# Side-chain swaps in a minibinder against a Fusibacter acetyltransferase

The binder covered a patch of the ribosomal-protein-S5p-alanine acetyltransferase from Fusibacter made up of two helical segments and their adjoining loops. The patch offered exposed nonpolar side chains, polar groups and acidic residues at its edges. All structures and effects on binding described here came from computation, not experiment.

Target sequence: MIFIENEHIKCRATLSADLEFVKTAEGDAENSRFVSQWTVSQHLAAIGDEDQMHITIEDSKTGKKVGYMLVAGLKNNNNNIELRRIVITDKGHGYGRQAFILMKQYIFDELKAHRLWLDVKTYNERGRHLYKSEGFVEEGIMRESTFYNGQYDSMVIMSILEHEYREFVHML

Starting binder, 64 residues: MRRLGLDPDSLLRSIRKAQYRRFAAEVERAERRGNPPTDANYRRGVKRLDEFLEEIERAIRAAQ

Computed backbone of the complex, before any changes:
Amino acid sequence: MIFIENEHIKCRATLSADLEFVKTAEGDAENSRFVSQWTVSQHLAAIGDEDQMHITIEDSKTGKKVGYMLVAGLKNNNNNIELRRIVITDKGHGYGRQAFILMKQYIFDELKAHRLWLDVKTYNERGRHLYKSEGFVEEGIMRESTFYNGQYDSMVIMSILEHEYREFVHML
Amino acid sequence: MRRLGLDPDSLLRSIRKAQYRRFAAEVERAERRGNPPTDANYRRGVKRLDEFLEEIERAIRAAQ
Repeated sequence: MIFIENEHIKCRATLSADLEFVKTAEGDAENSRFVSQWTVSQHLAAIGDEDQMHITIEDSKTGKKVGYMLVAGLKNNNNNIELRRIVITDKGHGYGRQAFILMKQYIFDELKAHRLWLDVKTYNERGRHLYKSEGFVEEGIMRESTFYNGQYDSMVIMSILEHEYREFVHML
Repeated sequence: MRRLGLDPDSLLRSIRKAQYRRFAAEVERAERRGNPPTDANYRRGVKRLDEFLEEIERAIRAAQ
């Protein structure tokens, strides 16, 4: 099932056959600092969860898998949707930016969200820069809220509201 | 979701979710026993799941 696409990328439902790609993507040394390593059963559970979307990103011309996303909060009574993960494996080609453009469109226009939010490790400067450029606002810091590789890391909470998304799109 | 009833895409999504939850539980039990999915066992499970879901989709689409 295709959720949304444009001339650059296609965002579709992850299939069980995609999980070799997903595990490789999250296990890559450059990505493992920023995303947790899930088991196969954890990924399958996310695909089967009514509250979540597990999304595979393909290049629209070649069909090559270039990343994946996890979205949560589909059943949230306050219309808050979380972007839980975004992992781009083919970096430097603008796929991350295109993925955010399409996901904001899908989240606000199709899912009727009020708020799209994420967390990001404080030291992930590239990620924070990207999210700010996509209209996300930093709300605060969850101090030492995650444990990874023997250390506690802090997370920045960032969000964009529906009216801010509408204003952002209008300016384009 | 705002839609109720027998919409084909909603029905297919619900069936897929249920089948993936079942497969996840099966794989999780194997992982807990120290026997994580190997390529062969996992691929057989994947193939069975995909074939079942494709058959269900064809049946639902044909009923429209």

The binder's first helix lay along the target from Ser41 to Glu50, while its second faced the target's Ser16, Ala17 and Glu20. Every swap was made in the binder. Each variant was built from, and compared with, the best design so far, called the template.

## The first helix and its neighbours

K17V replaced a first-helix lysine that hydrogen-bonded to the backbone of the target's Ile47, Asp49 and Gln52 and lay against Gly48 and Asp49. The predicted effect was negative. The variant could not be placed reliably on the target, perhaps because valine has neither the reach nor the positive charge to suit this acidic loop.

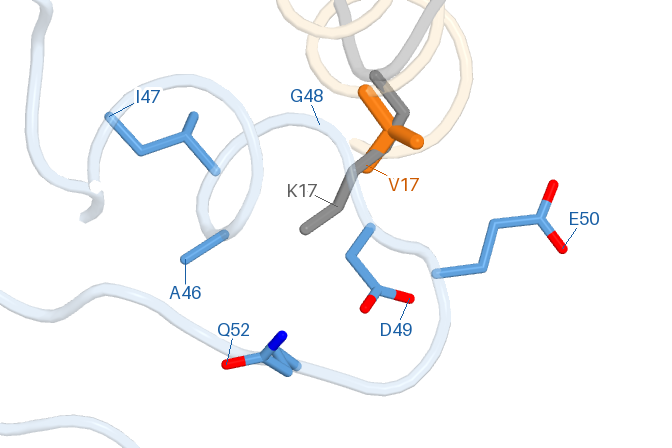
K17V near target residues Ile47 to Glu50 and Gln52, with the old side chain in gray, the new one in orange and the target in blue. Throughout, dashed lines are the polar contacts of just the one model drawn; the text counts only contacts that most of the models share.

F23V shrank a phenylalanine that rested against the target's Leu44. Predicted binding was essentially unchanged, and the template was retained. Val23 only grazed Leu44, while the binder's Arg13 picked up a contact with the target's Met1. The aromatic ring appeared to be dispensable.

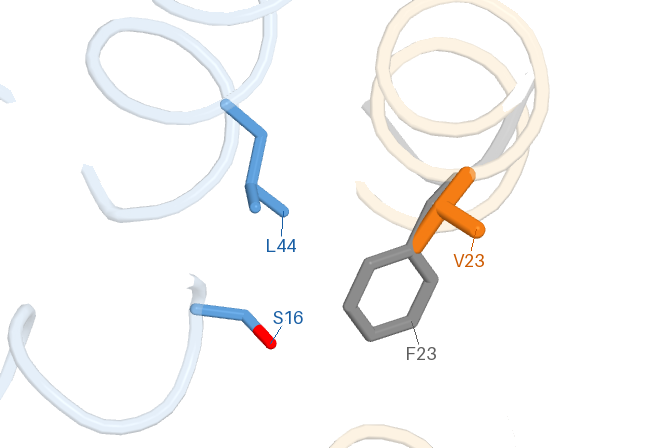
F23V beside the target's Ser16 and Leu44.

S14A/E28D/Y42F altered both helices. Ser14 had brushed the target's Glu50, Glu28 had leaned on Ser41, and Tyr42, in the second helix, had touched Val40 and hydrogen-bonded to the Ser16 backbone. This variant was expected to be a much weaker binder, and its position on the target was uncertain. Removing the tyrosine hydroxyl or shortening Glu28 could have been costly, but the swaps were not tested separately.

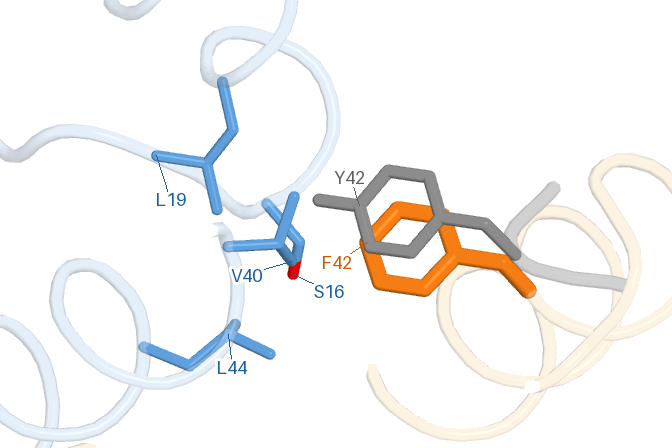
Y42F with the target's Ser16, Leu19, Val40 and Leu44.

A24I enlarged an alanine that sat against the target's Leu44 and Ala45. The modelled interface deteriorated sharply, leaving no dependable binding arrangement. Where two helices approach closely, a methyl group can fill the available space, and branched isoleucine probably did not fit.

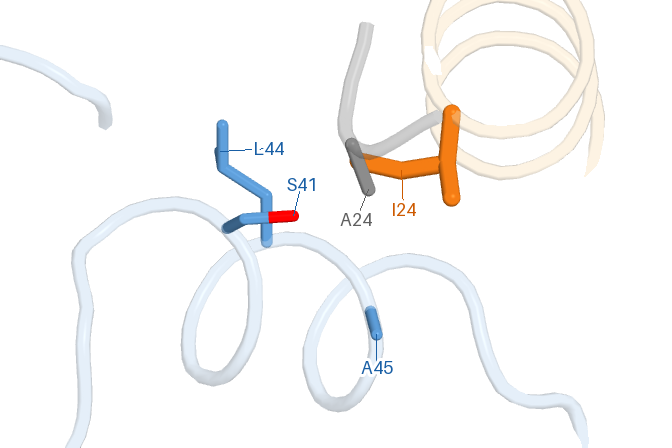
A24I opposite the target's Ser41, Leu44 and Ala45.

E31Y exchanged a glutamate near the end of the first helix, which hydrogen-bonded to both the side chain and backbone of the target's Ser41. The swap was predicted to impair binding severely, and no clear placement emerged. A compact carboxylate can accept several hydrogen bonds at the start of a helix, where backbone NH groups are exposed, and a bulky phenol was probably a poor substitute.

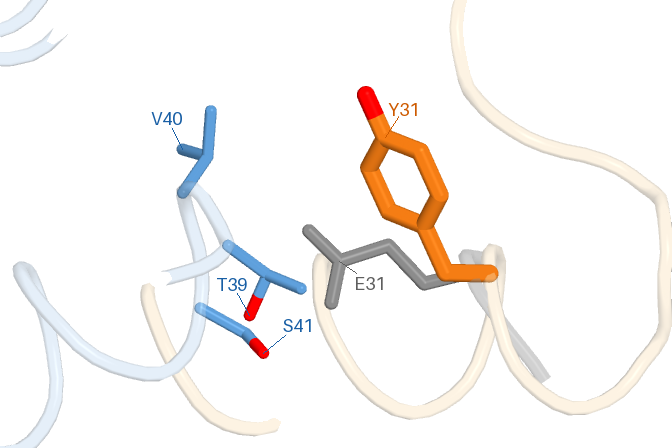
E31Y, overlaid on the template's pose, with the target's Thr39, Val40 and Ser41.

## The acidic edges and the helix crossing

D39S removed a second-helix aspartate that lay close to the target's Glu20, another negative charge. The modelled interface improved, and this variant became the template. Ser39 made only a glancing contact with Glu20, and the binder's Tyr42 now also rested against the target's Ser16. Relief of charge repulsion was the likely explanation, since the serine itself added little contact.

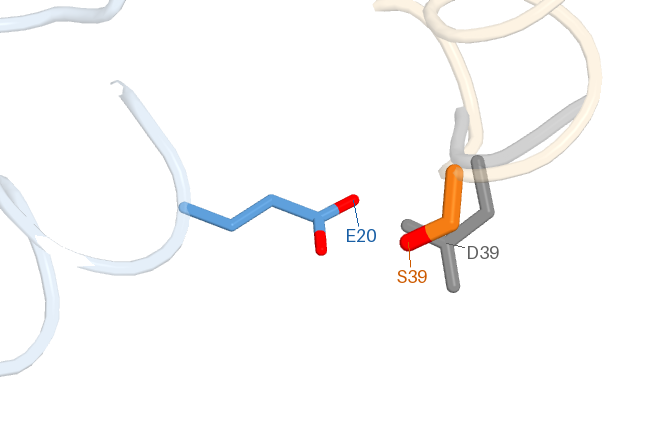
D39S beside the target's Glu20.

K17R changed the lysine that bonded to the backbone of the target's Ile47, Asp49 and Gln52 and, in this template, touched Gly48, Asp49 and Glu50. The predicted effect was about neutral, so the swap was not adopted at this stage. Arg17 lay against Gly48 and Glu50 without those hydrogen bonds, and the binder's Arg21 lost its salt bridge to Glu50. Taken with K17V, this suggested that length and positive charge mattered more here than particular bonds.

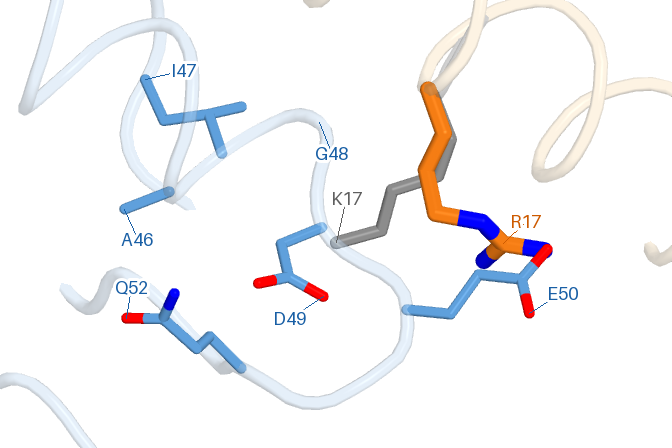
K17R with target residues Ala46 to Glu50 and Gln52.

A24I was then made in the Ser39 template, where Ala24 still met the target's Leu44 and Ala45. The predicted effect was strongly negative. Once again the binder found no reliable position, consistent with crowding that a change on the other helix could not relieve.

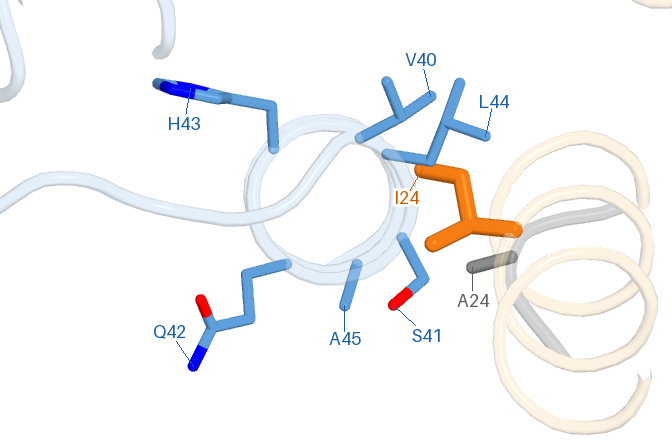
A24I, overlaid on the template's pose, with target residues Val40 to Ala45.

## The surface around the target's Ser16

V46S replaced a second-helix valine that rested on the target's Ser16 and Ala17. The variant was expected to be a stronger binder and was carried forward. Ser46 hydrogen-bonded to Ser16 and to the backbone of Ala17. Its small hydroxyl-bearing side chain probably satisfied polar groups at the start of this target helix that valine could only cover.

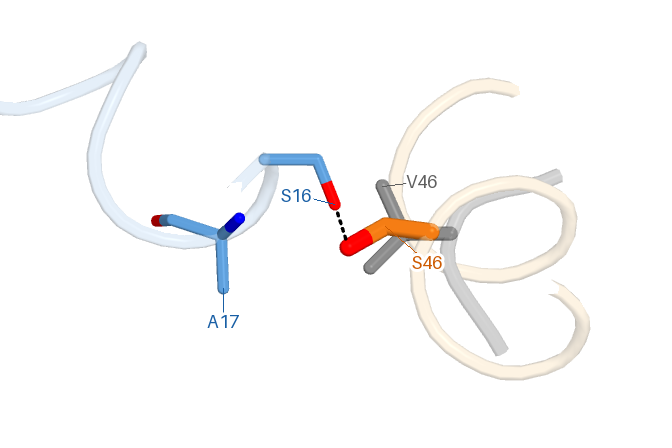
V46S with the target's Ser16 and Ala17.

R16Q/K17R/D50E combined the arginine swap with two peripheral changes. The binder's Arg16 and Asp50 had skimmed the target's Leu15 and Ser16, respectively, and Lys17 had held its backbone bonds to Ile47, Asp49 and Gln52. The combination was predicted to improve binding, and all three swaps entered the template. Arg17 touched the target's Gly48 and Glu50, whereas the binder's Gln16 and Glu50 made no lasting contact. These contacts did not explain the gain. Although K17R alone had been neutral in an earlier template, no single swap could be credited.

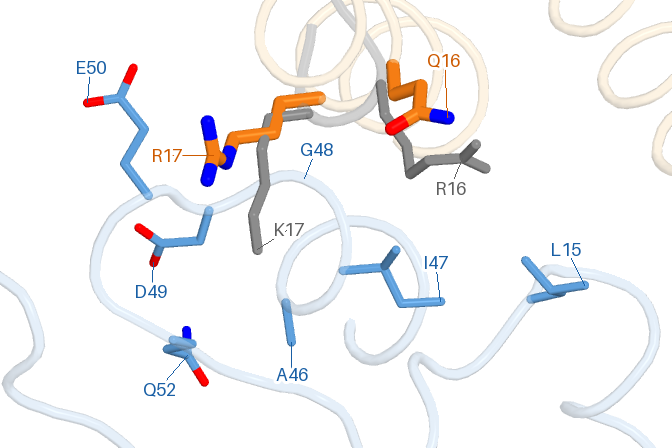
K17R and R16Q with the target's Leu15, Ala46 to Glu50, and Gln52.

## The face along the target's Val40 to Gly48

A24Y/V27S/E28D changed the middle of the first helix. Ala24 had contacted the target's Leu44 and Ala45, Val27 had nestled among Val40, Ser41 and Leu44, and Glu28 had touched Ser41. The modelled interface deteriorated greatly, and the binder's placement became doubtful. Crowding by Tyr24 would agree with the isoleucine results, though a polar Ser27 or shorter Asp28 could also have contributed.

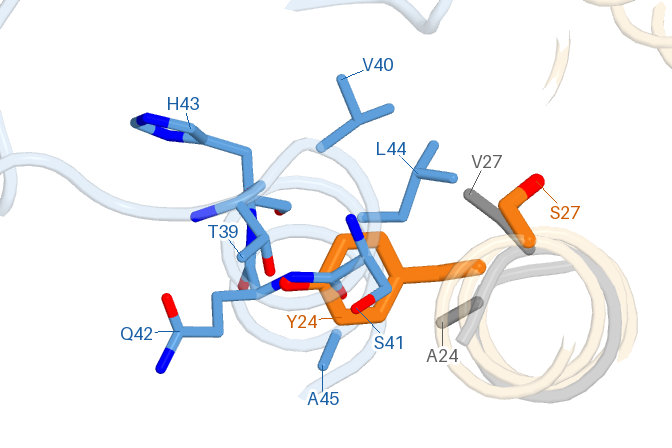
A24Y and V27S, overlaid on the template's pose, with target residues Thr39 to Ala45.

Y20N/R21L/E31H replaced three hydrogen-bonding residues of the first helix. Tyr20 had lain among the target's Leu15, Ser16, Leu44 and Ile47 and bonded to the Ser16 backbone. Arg21 had touched Gly48 and bonded to its backbone, while Glu31 now rested on Thr39 and bonded to Thr39, Ser41 and the backbone of Val40 and Ser41. A far weaker binder was expected, with no trustworthy pose. Several attachment points were probably disturbed at once, and their shares could not be separated.

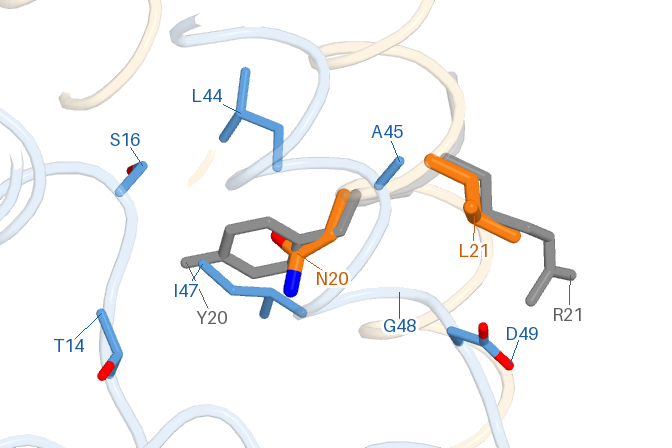
Y20N and R21L, overlaid on the template's pose, with target residues including Ser16, Leu44, Ile47 and Gly48.

Y20R/E28L/N35R changed the same tyrosine, the glutamate touching the target's Ser41, and a loop asparagine with no persistent target contact. Together they were predicted to impair binding heavily. The complex could not be modelled with confidence. A charged arginine may have been ill suited to the largely nonpolar site around Tyr20, but the other swaps prevented a firm attribution.

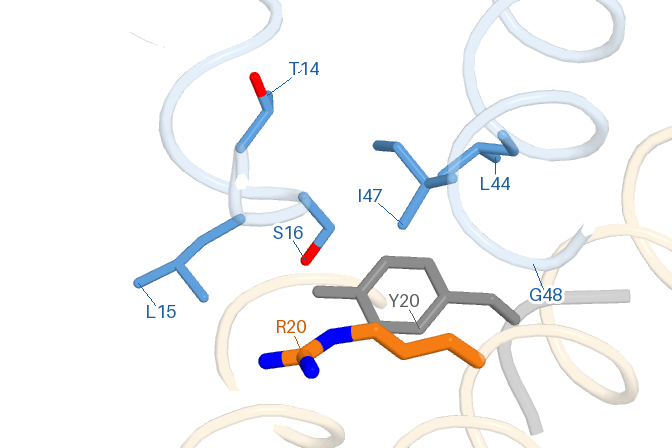
Y20R with target residues Thr14 to Ser16, Leu44, Ile47 and Gly48.

V27A trimmed the valine that touched the target's Val40, Ser41 and Leu44. The predicted effect was large and negative. Ala27 reached only Ser41. The binder's Glu28 lost its contact with Ser41, Glu31 its bond to the Val40 backbone, and Tyr42 its bond to the Ser16 backbone. New contacts did not compensate: Arg17 bonded to the target's Gln52 backbone, Ser39 touched Leu19, and the Tyr42 backbone bonded to Ser16. Valine probably both covered nonpolar surface and held its neighbours in register.

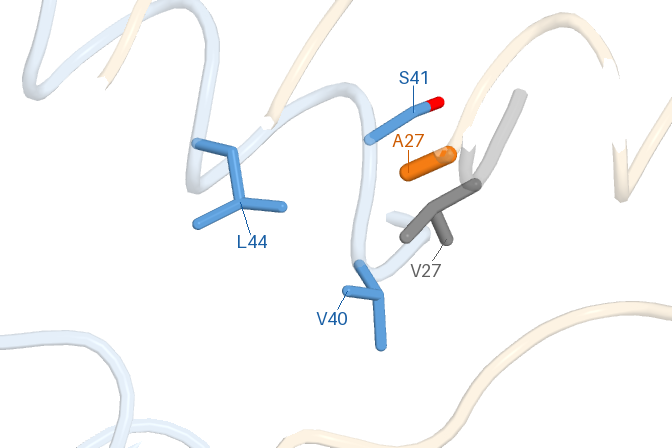
V27A with the target's Val40, Ser41 and Leu44.

E31Y was revisited in the current template, where the glutamate bonded across the target's Thr39, Val40 and Ser41. The modelled interface deteriorated markedly. Tyr31 kept no stable contact, and the binder's Val27 lost touch with Val40. Glu28 traded its close packing against Ser41 for a hydrogen bond, which apparently could not replace the network around Glu31.

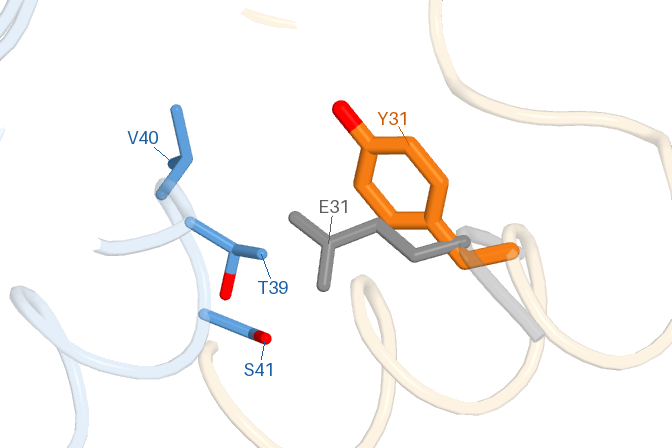
E31Y beside the target's Thr39, Val40 and Ser41.

Y20H/R21K/E31Q made chemically milder changes to the tyrosine between the target's Leu15 and Leu44, the arginine on Gly48, and the glutamate at Thr39 to Ser41. The variant was expected to be a much weaker binder. His20 kept most of the tyrosine's contacts but missed Leu44, Lys21 scarcely reached Gly48, and Gln31 retained only a bond to Ser41. The binder's Ala24 lost the target's Ala45, and Val27 lost Val40 and Ser41, although Arg13 gained Phe3 and Arg17 bonded to the Gln52 backbone. The swaps seemed jointly to loosen the first helix.

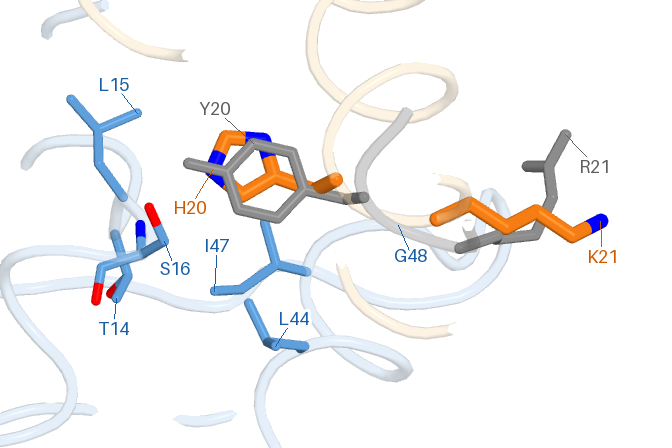
Y20H and R21K with target residues including Leu15, Ser16, Leu44, Ile47 and Gly48.

Y20S alone removed the ring that contacted the target's Leu15, Ser16, Leu44 and Ile47. It was predicted to impair binding substantially. Ser20 touched Ile47 and bonded to the Leu44 backbone, and the binder's Arg17 bonded to the Gln52 backbone, but position 20 no longer reached Leu15 or Ser16. The tyrosine's value probably lay in spanning both target segments.

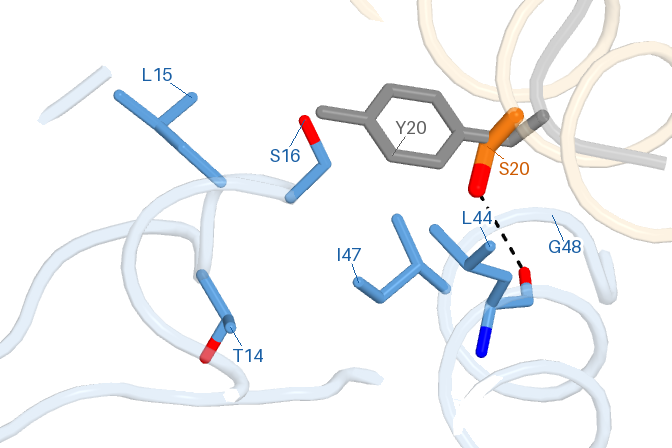
Y20S with target residues Thr14 to Ser16, Leu44, Ile47 and Gly48.

## The complete interface

The best design carried R16Q/K17R/D39S/V46S/D50E. It was expected to be a much stronger binder than the starting design, and its interface was modelled with confidence.

Final sequence: MRRLGLDPDSLLRSIQRAQYRRFAAEVERAERRGNPPTSANYRRGSKRLEEFLEEIERAIRAAQ

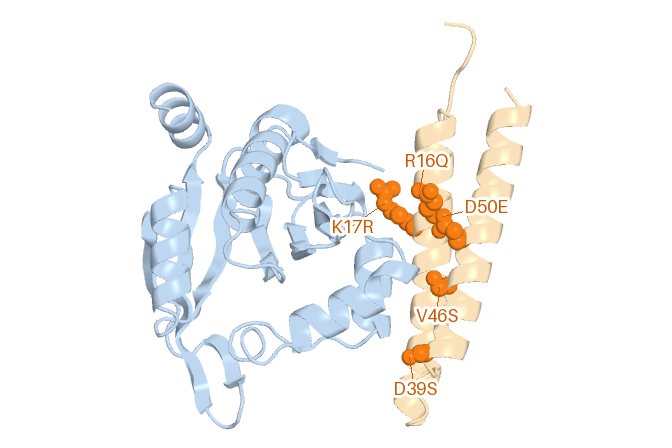
The final complex, with the target in pale blue, the binder in pale orange and side chains differing from the start as orange spheres.

The predictions favored a closely fitted first helix. Its core was a tyrosine at position 20 spanning the target's Leu15, Ser16, Leu44 and Ile47, a small alanine at 24 against Leu44 and Ala45, and a valine at 27 covering Val40 and Leu44. A glutamate at 31 secured one end at the target's Thr39 to Ser41, while lysine or arginine at 17 suited the acidic loop at the other. Position 23 tolerated a smaller nonpolar residue.

On the second helix, the predictions favored an uncharged serine at 39 near the target's Glu20 and a hydrogen-bonding serine at 46 beside Ser16 and Ala17. The binder's Arg21, Glu28, Tyr42 and Arg43, the last paired with Glu20, also made contacts, but none was swapped alone. The changes to avoid, according to the models, were added bulk at 24, smaller side chains at 20 or 27, an aromatic ring at 31, a short nonpolar residue at 17, and a negative charge facing the target's Glu20.